Reshaping a nanobody against a Streptomyces regulator

The target is a winged helix-turn-helix transcriptional regulator from Streptomyces.

Target sequence: MDTDFIRETLDLVGDKWSMLVIGALANGDARYSDLDTTIPALSRRTLTLTLKRLQRSGFVERTSYPEVAPRVEDSLTALGTSLLSAIQHLAAWSSDHHTEVRRQQDRYDRSAPHSTRRA

Starting nanobody, numbered sequentially: QVQLQESGGGLVQAGGSLRLSCAASERTLGNSILGWFRQAPGREREFLAQINWKTGKTYYAESVKDRTTISRDNAKNTVYLEMNNLNADDTGIYFCAAFRWIVGDPLILEGYWGQGTQVTVSS

Co-folded model of the target and the binder:
């Protein structure tokens, strides 16, 4: 098992900007301007860098459509869609198990020498 | 709140086909991604196929891609799964799922599951 790649994957799913772009592209192919509008907290510089990182890893592809007014869109690749599906499965796992996790946290906190509750 | 109801399960002969339906209660699915999963006894759920409700774009697990089709009927608010050339390893409970990616601050991913329908492949 390549532990560096596992860490990189975990870093990706923990990265706010990457996940926002992936989520936007899950809803459909998009132009750069559509993504900029959809994610207003994300600066254009950071959006460009985020798209490049996702393209470099093979999760996003850019397609140019030869029309009178040329149209360029970003989309999830098959590899990007497989990552999306894995994230959706993880979210389902979290939903299925969150009550038990909370119960274990409560049990631990009641038995601890000092309260460890934090915001 | 999306409620999902699977149907079409049952006993199927090896080499045969399954055809499952998933009816959604909510009339507006929007950008939802609808998918099919299955679970054999003692194993975790396995992704099979998904479809973007609005765009019709599909994606399939590589292990079943060559014999699987997901499709939708907007008028019936229903998603279908067809799988051919079944074998004993295809036995399990088949689940329909709906996922909503709500892009914002924060990013929200909602997931809804049906109750599942049993498919049993006789050898």
């Amino acid at each position: 098992m390549d532990t560096d790649f596992i860490r990189e994957t975990l870093d990706l799913v923990g990265d706010k900007w990457s996940m926002l772009v992936i989520g936007a592209l899950a809803n459909g192919d998009a132009r750069y301007s559509d993504l900029d509008t959809t994610i207003p907290a994300l600066s254009r510089r950071t959006l460009t860098l985020t798209l490049k990182r996702l393209q470099r890893s093979g999760f996003v592809e850019r397609t140019s459509y030869p029309e009178v007014a040329p149209r360029v869109e970003d989309s999830l690749t098959a590899l990007g869609t497989s990552l999306l599906s894995a994230i959706q499965h993880l979210a389902a796992w979290s939903s299925d198990h969150h009550t038990e996790v909370r119960r274990q946290q409560d049990r631990y906190d009641r038995s601890a020498p000092h309260s460890t509750r934090r915001a | 709140q999306v409620q999902l109801q699977e149907s079409g399960g049952g006993l199927v002969q090896a080499g045969g086909s399954l055809r499952l339906s998933c009816a959604a209660s909510e009339r507006t699915l929007g950008n939802s991604i609808l998918g099919w999963f299955r679970q054999a006894p003692g194993r975790e759920r396995e992704f099979l196929a998904q479809i973007n409700w609005k765009t019709g774009k599909t994606y399939y697990a590589e292990s079943v891609k060559d014999r699987t089709t997901i499709s939708r009927d907007n008028a019936k608010n229903t998603v279908y799964l067809e799988m051919n050339n079944l074998n004993a390893d295809d036995t399990g409970i088949y689940f329909c799922a709906a996922f909503r990616w709500i892009v914002g601050d924060p990013l929200i991913l909602e997931g809804y599951w049906g109750q599942g329908t049993q498919v049993t492949v006789s050898s």

Nothing here was measured; every structure and outcome is a prediction.

The first design carried D105N and L107Q in CDR3 and showed a large predicted loss of affinity against the starting nanobody. Asp105 had formed a salt bridge with the target's Lys16, while Leu107 had rested against its helical Met19 and Leu20. The variant could not be placed reliably. Removing the charge, making a hydrophobic contact polar, or both could have been responsible.

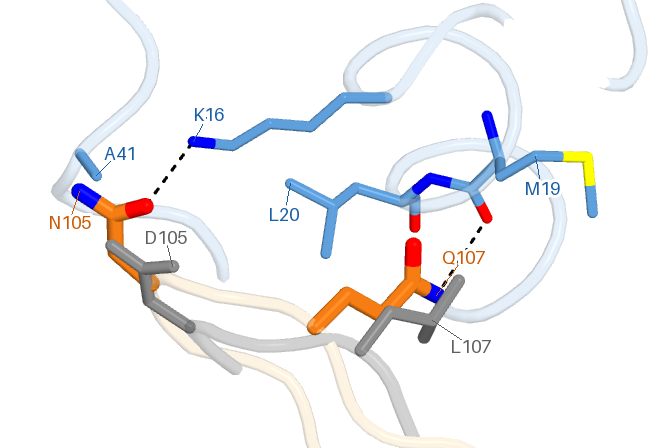
L107Q and D105N near the target's Lys16, Met19 and Leu20, with old side chains gray, new ones orange and target residues blue. In every panel, a dashed line is a polar contact in that particular model; only those that persist from model to model count as bonds in the text.

With Y59F in CDR2 and D105Y and P106N in CDR3, predicted affinity came out ahead of the start. Phe59 kept tyrosine's contacts with the target's Thr81 and Ser82 and added Ala78. Tyr105 traded the salt bridge for a backbone hydrogen bond to Lys16 and packing against the target's loop residues Pro40 and Ala41. Asn106 also hydrogen-bonded to Lys16, where proline had made no lasting contact. The salt bridge was evidently replaceable, and all three substitutions were kept.

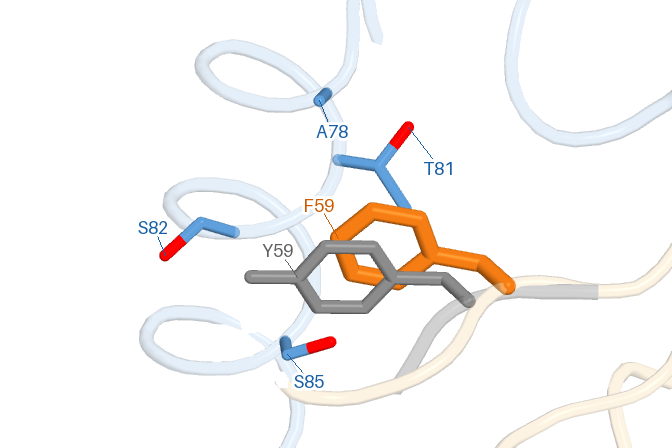
Y59F beside the target's Ala78, Thr81, Ser82 and Ser85.

Per the model, adding N31R in CDR1 and G111S in CDR3 probably enhanced recognition. Residue 31 only grazed the target's Asn27 before and after, and residue 111 shifted its light contact from the target's Ala92 and Ser95 to Ala91 and Ser95. Neither explains much, although a salt bridge appeared between framework Arg45 and the target's Asp96. This became the best design so far.

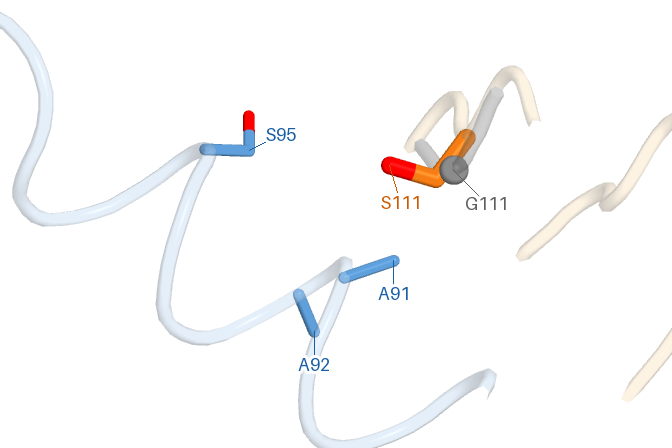
G111S near the target's Ala91, Ala92 and Ser95.

Compared with that design, the binder carrying R31G and L109G showed a steep loss of predicted affinity. Arg31 had been peripheral, but Leu109 in CDR3 had covered the target's Ala91. No dependable pose emerged. Glycine removes side-chain packing and loosens loops, and either effect may have mattered.

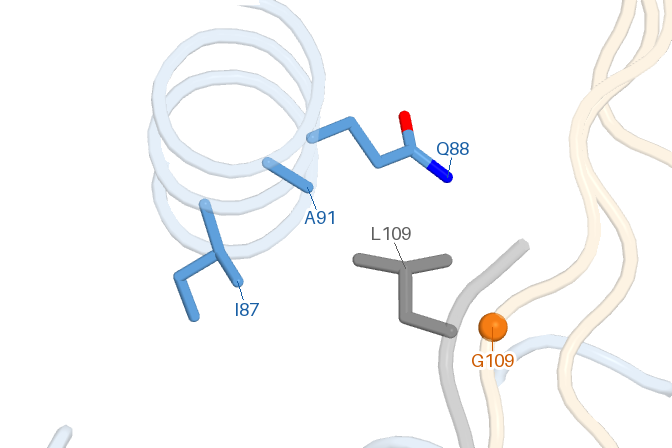
L109G opposite the target's Ile87, Gln88 and Ala91.

The modelled affinity of the F59R, N106K and L107Y variant fell far behind the best design so far. Arg59 held the target's Thr81 but not Ser82, while Tyr107 met Met19 and Leu20 as leucine had. Lys106 gave up the hydrogen bond to the target's Lys16, plausibly because two positive side chains make poor partners. The Arg45 salt bridge and the packing of CDR3's Trp101 on the target's Gln88 also disappeared.

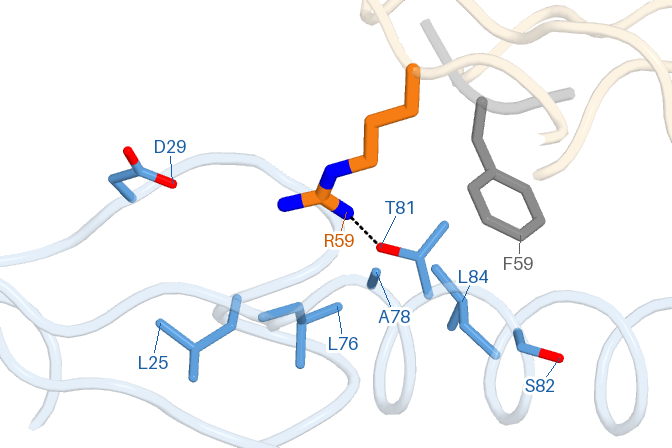
F59R among the target's Ala78, Thr81, Ser82 and Leu84.

According to the model, F99L, W101L and L109W, all in CDR3, probably impaired recognition severely. Trp101 had spanned two target helices, touching Met19, Gly23, Ala26, Leu84, Ile87 and Gln88 and hydrogen-bonding to Gln88. Leucine retained only Leu84 and a backbone hydrogen bond to Asn27. Leu99 still met the target's Gln88, and Trp109 contacted Ile87 instead of Ala91. Framework contacts appeared, but the binder's Gln50 lost its hydrogen bond to Gln88. Losing the broad indole ring is a likely, though unisolated, cause.

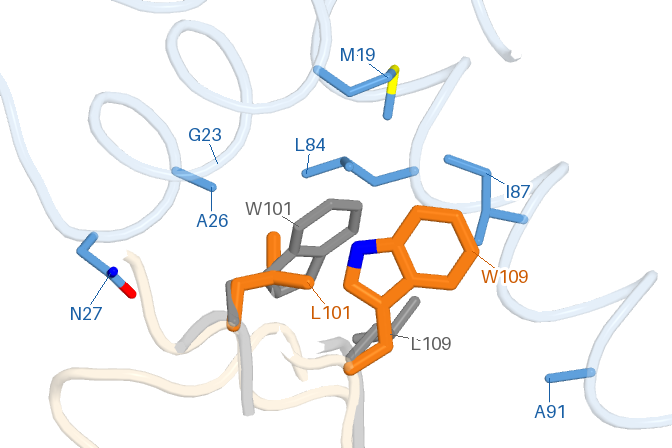
W101L and L109W with the target's Met19, Gly23, Leu84, Ile87 and Ala91.

Relative to the best design so far, I33R in CDR1 with N106K lowered predicted affinity. Ile33 had lightly touched the target's Ala26, Leu84 and Gln88, whereas arginine hydrogen-bonded to the Ala26 backbone and leaned on Leu84. However, both Asn106's hydrogen bond and Tyr105's backbone bond to the target's Lys16 were lost, which may have outweighed those additions.

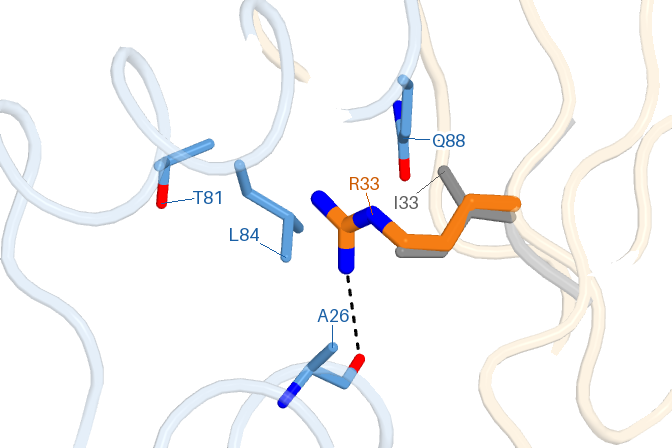
I33R near the target's Ala26, Leu84 and Gln88.

The design combining K57R in CDR2 with Y105P and L109M came out behind in computed affinity. Where lysine had brushed the target's Leu76, Arg57 formed a salt bridge with Asp29, and Met109 added Gln88 to leucine's Ala91 contact. Pro105 preserved the backbone bond to Lys16 but left Ala41, while Trp101 lost the target's Met19. The new contacts apparently did not repay the lost packing.

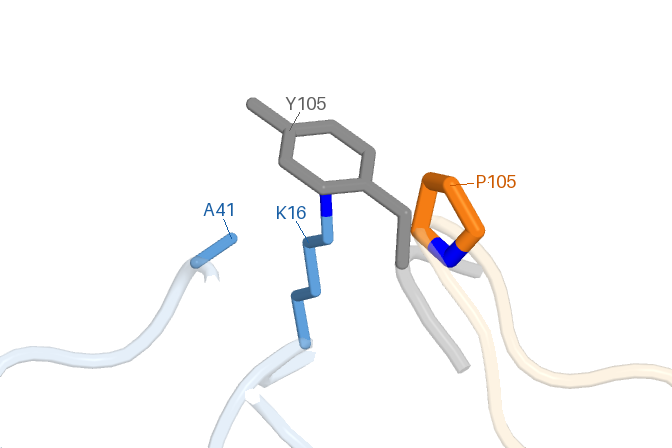
Y105P beside the target's Lys16 and Ala41.

F99K with L109F probably weakened recognition sharply, by the model's estimate. Phe99 and Leu109 had lain against the target's Gln88 and Ala91, about a helical turn apart. The variant had no trustworthy placement, so a poorly accommodated charge at 99 or crowding at 109 remains conjecture.

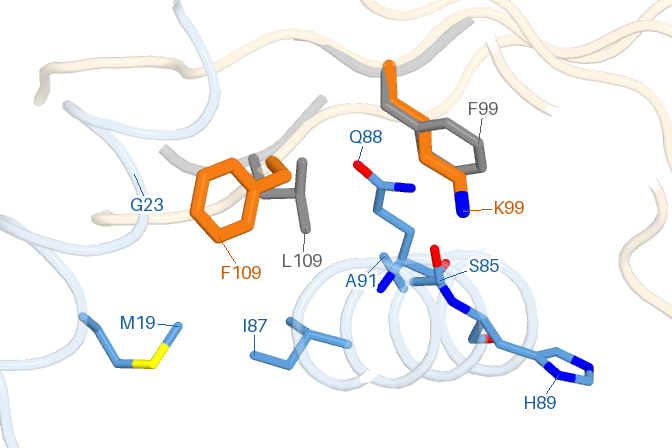
L109F and F99K laid onto the earlier design's pose, near the target's Ile87, Gln88 and Ala91.

Against the best design so far, F59S with F99L brought a large drop in predicted affinity. The two phenylalanines had covered the target's Thr81, Ser82 and Gln88, and without them the model found no convincing arrangement. Flat rings may suit this helix face, since even polar side chains offer carbon surface to pack against.

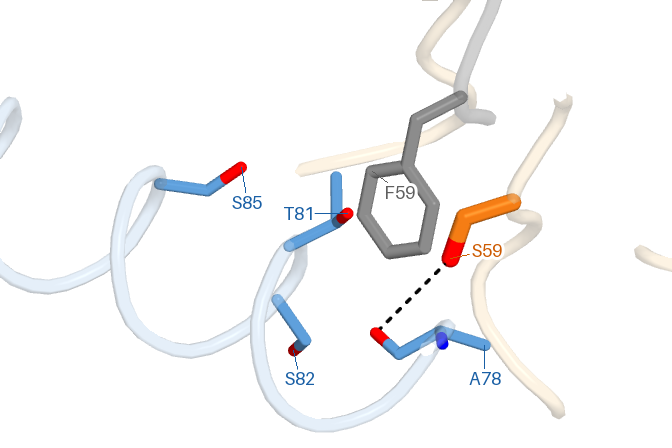
F59S near the target's Ala78, Thr81, Ser82 and Ser85.

Predicted affinity for the I33N, N52Q and G104N variant, altered in all three CDRs, trailed far behind. Asn52 had hydrogen-bonded to the backbone of the target's Ala26, but the longer glutamine merely skimmed the stretch from Leu25 to Asp29. Asn33 bonded to that backbone instead, and Asn104 lost glycine's faint contacts with the target's Ile39 and Pro40. Although Arg31 and Val103 gained packing, the fit may have depended on short side chains at 52 and 104.

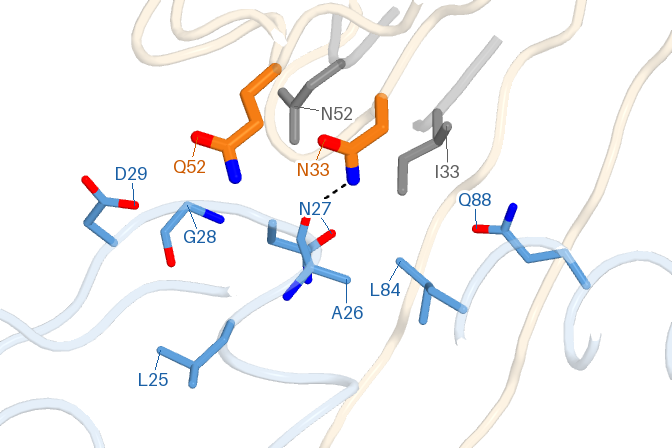
N52Q and I33N around the target's Ala26, Asn27 and Leu84.

In the model, F99L with L107I probably did major harm to recognition. Leu99 still touched the target's Gln88, Ile107 still touched Met19 and Leu20, and CDR3's Val103 even gained Leu20 and Ile39. These contacts do not explain the result. Every design containing F99L fared much worse, though it was never tried alone.

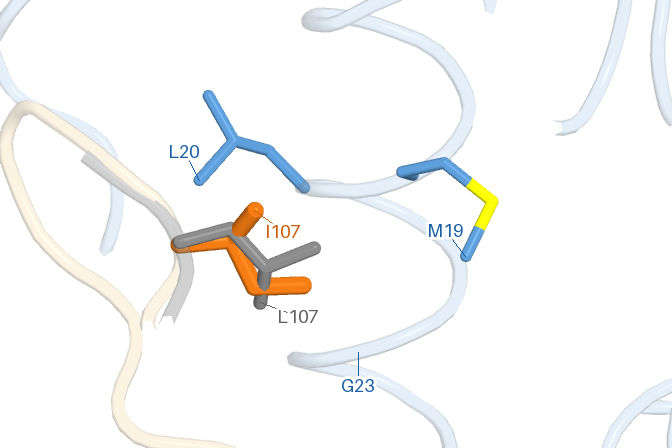
L107I beside the target's Met19, Leu20 and Gly23.

The binder carrying I33Q, F59M and Y105L showed much lower predicted affinity than the best design so far. Gln33 settled against the target's Gln88, Met59 exchanged Thr81 for Ser85 while keeping Ser82, and Leu105 kept the backbone bond to Lys16 but lost Ala41. Flexible chains may have replaced the two rings poorly, although the polar residue at 33 could share the blame.

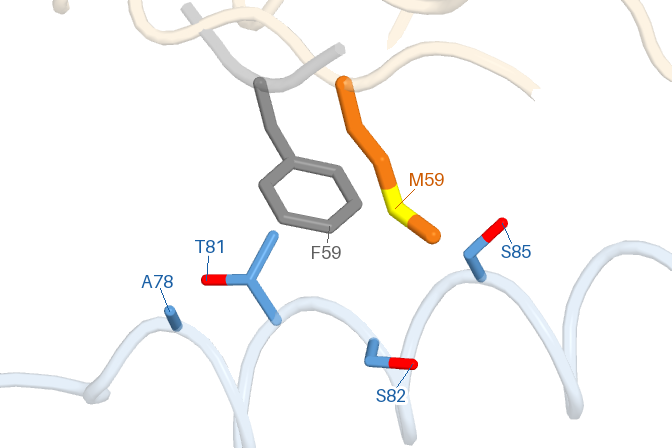
F59M near the target's Thr81, Ser82 and Ser85.

With K57L alone, computed affinity came out behind. Lysine had made only glancing contact with the target's strand residue Leu76, and leucine made no persistent contact at all. The target's acidic Asp29 lies nearby, so the positive charge was probably useful.

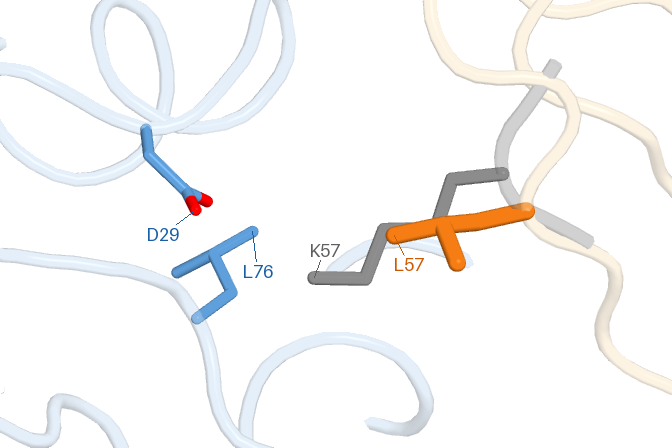
K57L near the target's Asp29 and Leu76.

Per the model, S111L alone probably improved recognition over the best design so far. Serine had only skirted the target's Ala91 and Ser95, whereas leucine packed against Ala92, whose small methyl group leaves room for a hydrophobic partner. Framework Glu44 and Trp113 also gained hydrogen bonds to the target's His97 and Ser95, respectively. The substitution was kept.

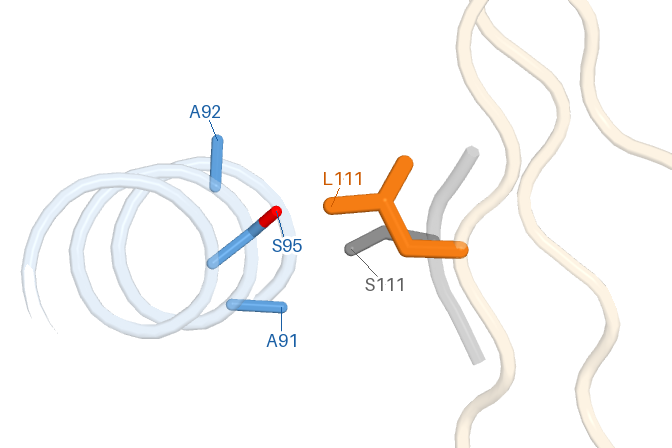
S111L against the target's Ala91, Ala92 and Ser95.

That design was the best overall. It carried N31R, Y59F, D105Y, P106N and G111L, had a confidently modelled interface, and was predicted to bind far better than the start.

Final sequence: QVQLQESGGGLVQAGGSLRLSCAASERTLGRSILGWFRQAPGREREFLAQINWKTGKTFYAESVKDRTTISRDNAKNTVYLEMNNLNADDTGIYFCAAFRWIVGYNLILELYWGQGTQVTVSS

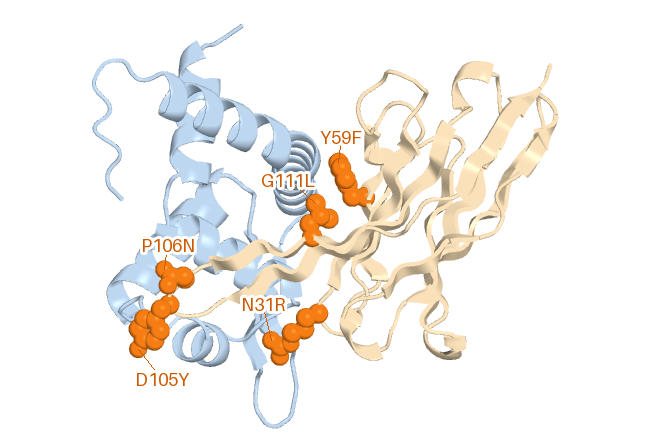
The final complex, with the target pale blue, the binder pale orange and side chains that differ from the start as orange spheres.

For this target, the predictions favor a largely hydrophobic CDR3 laid across the helices. Tryptophan at binder position 101 spans the surface from the target's Met19 to Gln88, supported by valine at 103 and leucines at 107, 109 and 111, which cover Ala24, Met19, Ala91 and Ala92, respectively. Aromatic rings are preferred at 59 and 99, against the Thr81 to Gln88 helix face, and at 105, against Pro40 and Ala41.

The favored polar contacts pair the binder's Asn106 with Lys16, Asn52 with the Ala26 backbone, and Gln50 with Ser85 and Gln88, while its Lys57 and Arg45 meet the acidic Asp29 and Asp96. The predictions discourage replacing the rings with non-aromatic side chains, putting lysine at 106, making 33 or 107 polar, and placing leucine at 57. Only the preferences at 57 and 111 rest on single substitutions; the others are inferred from combinations.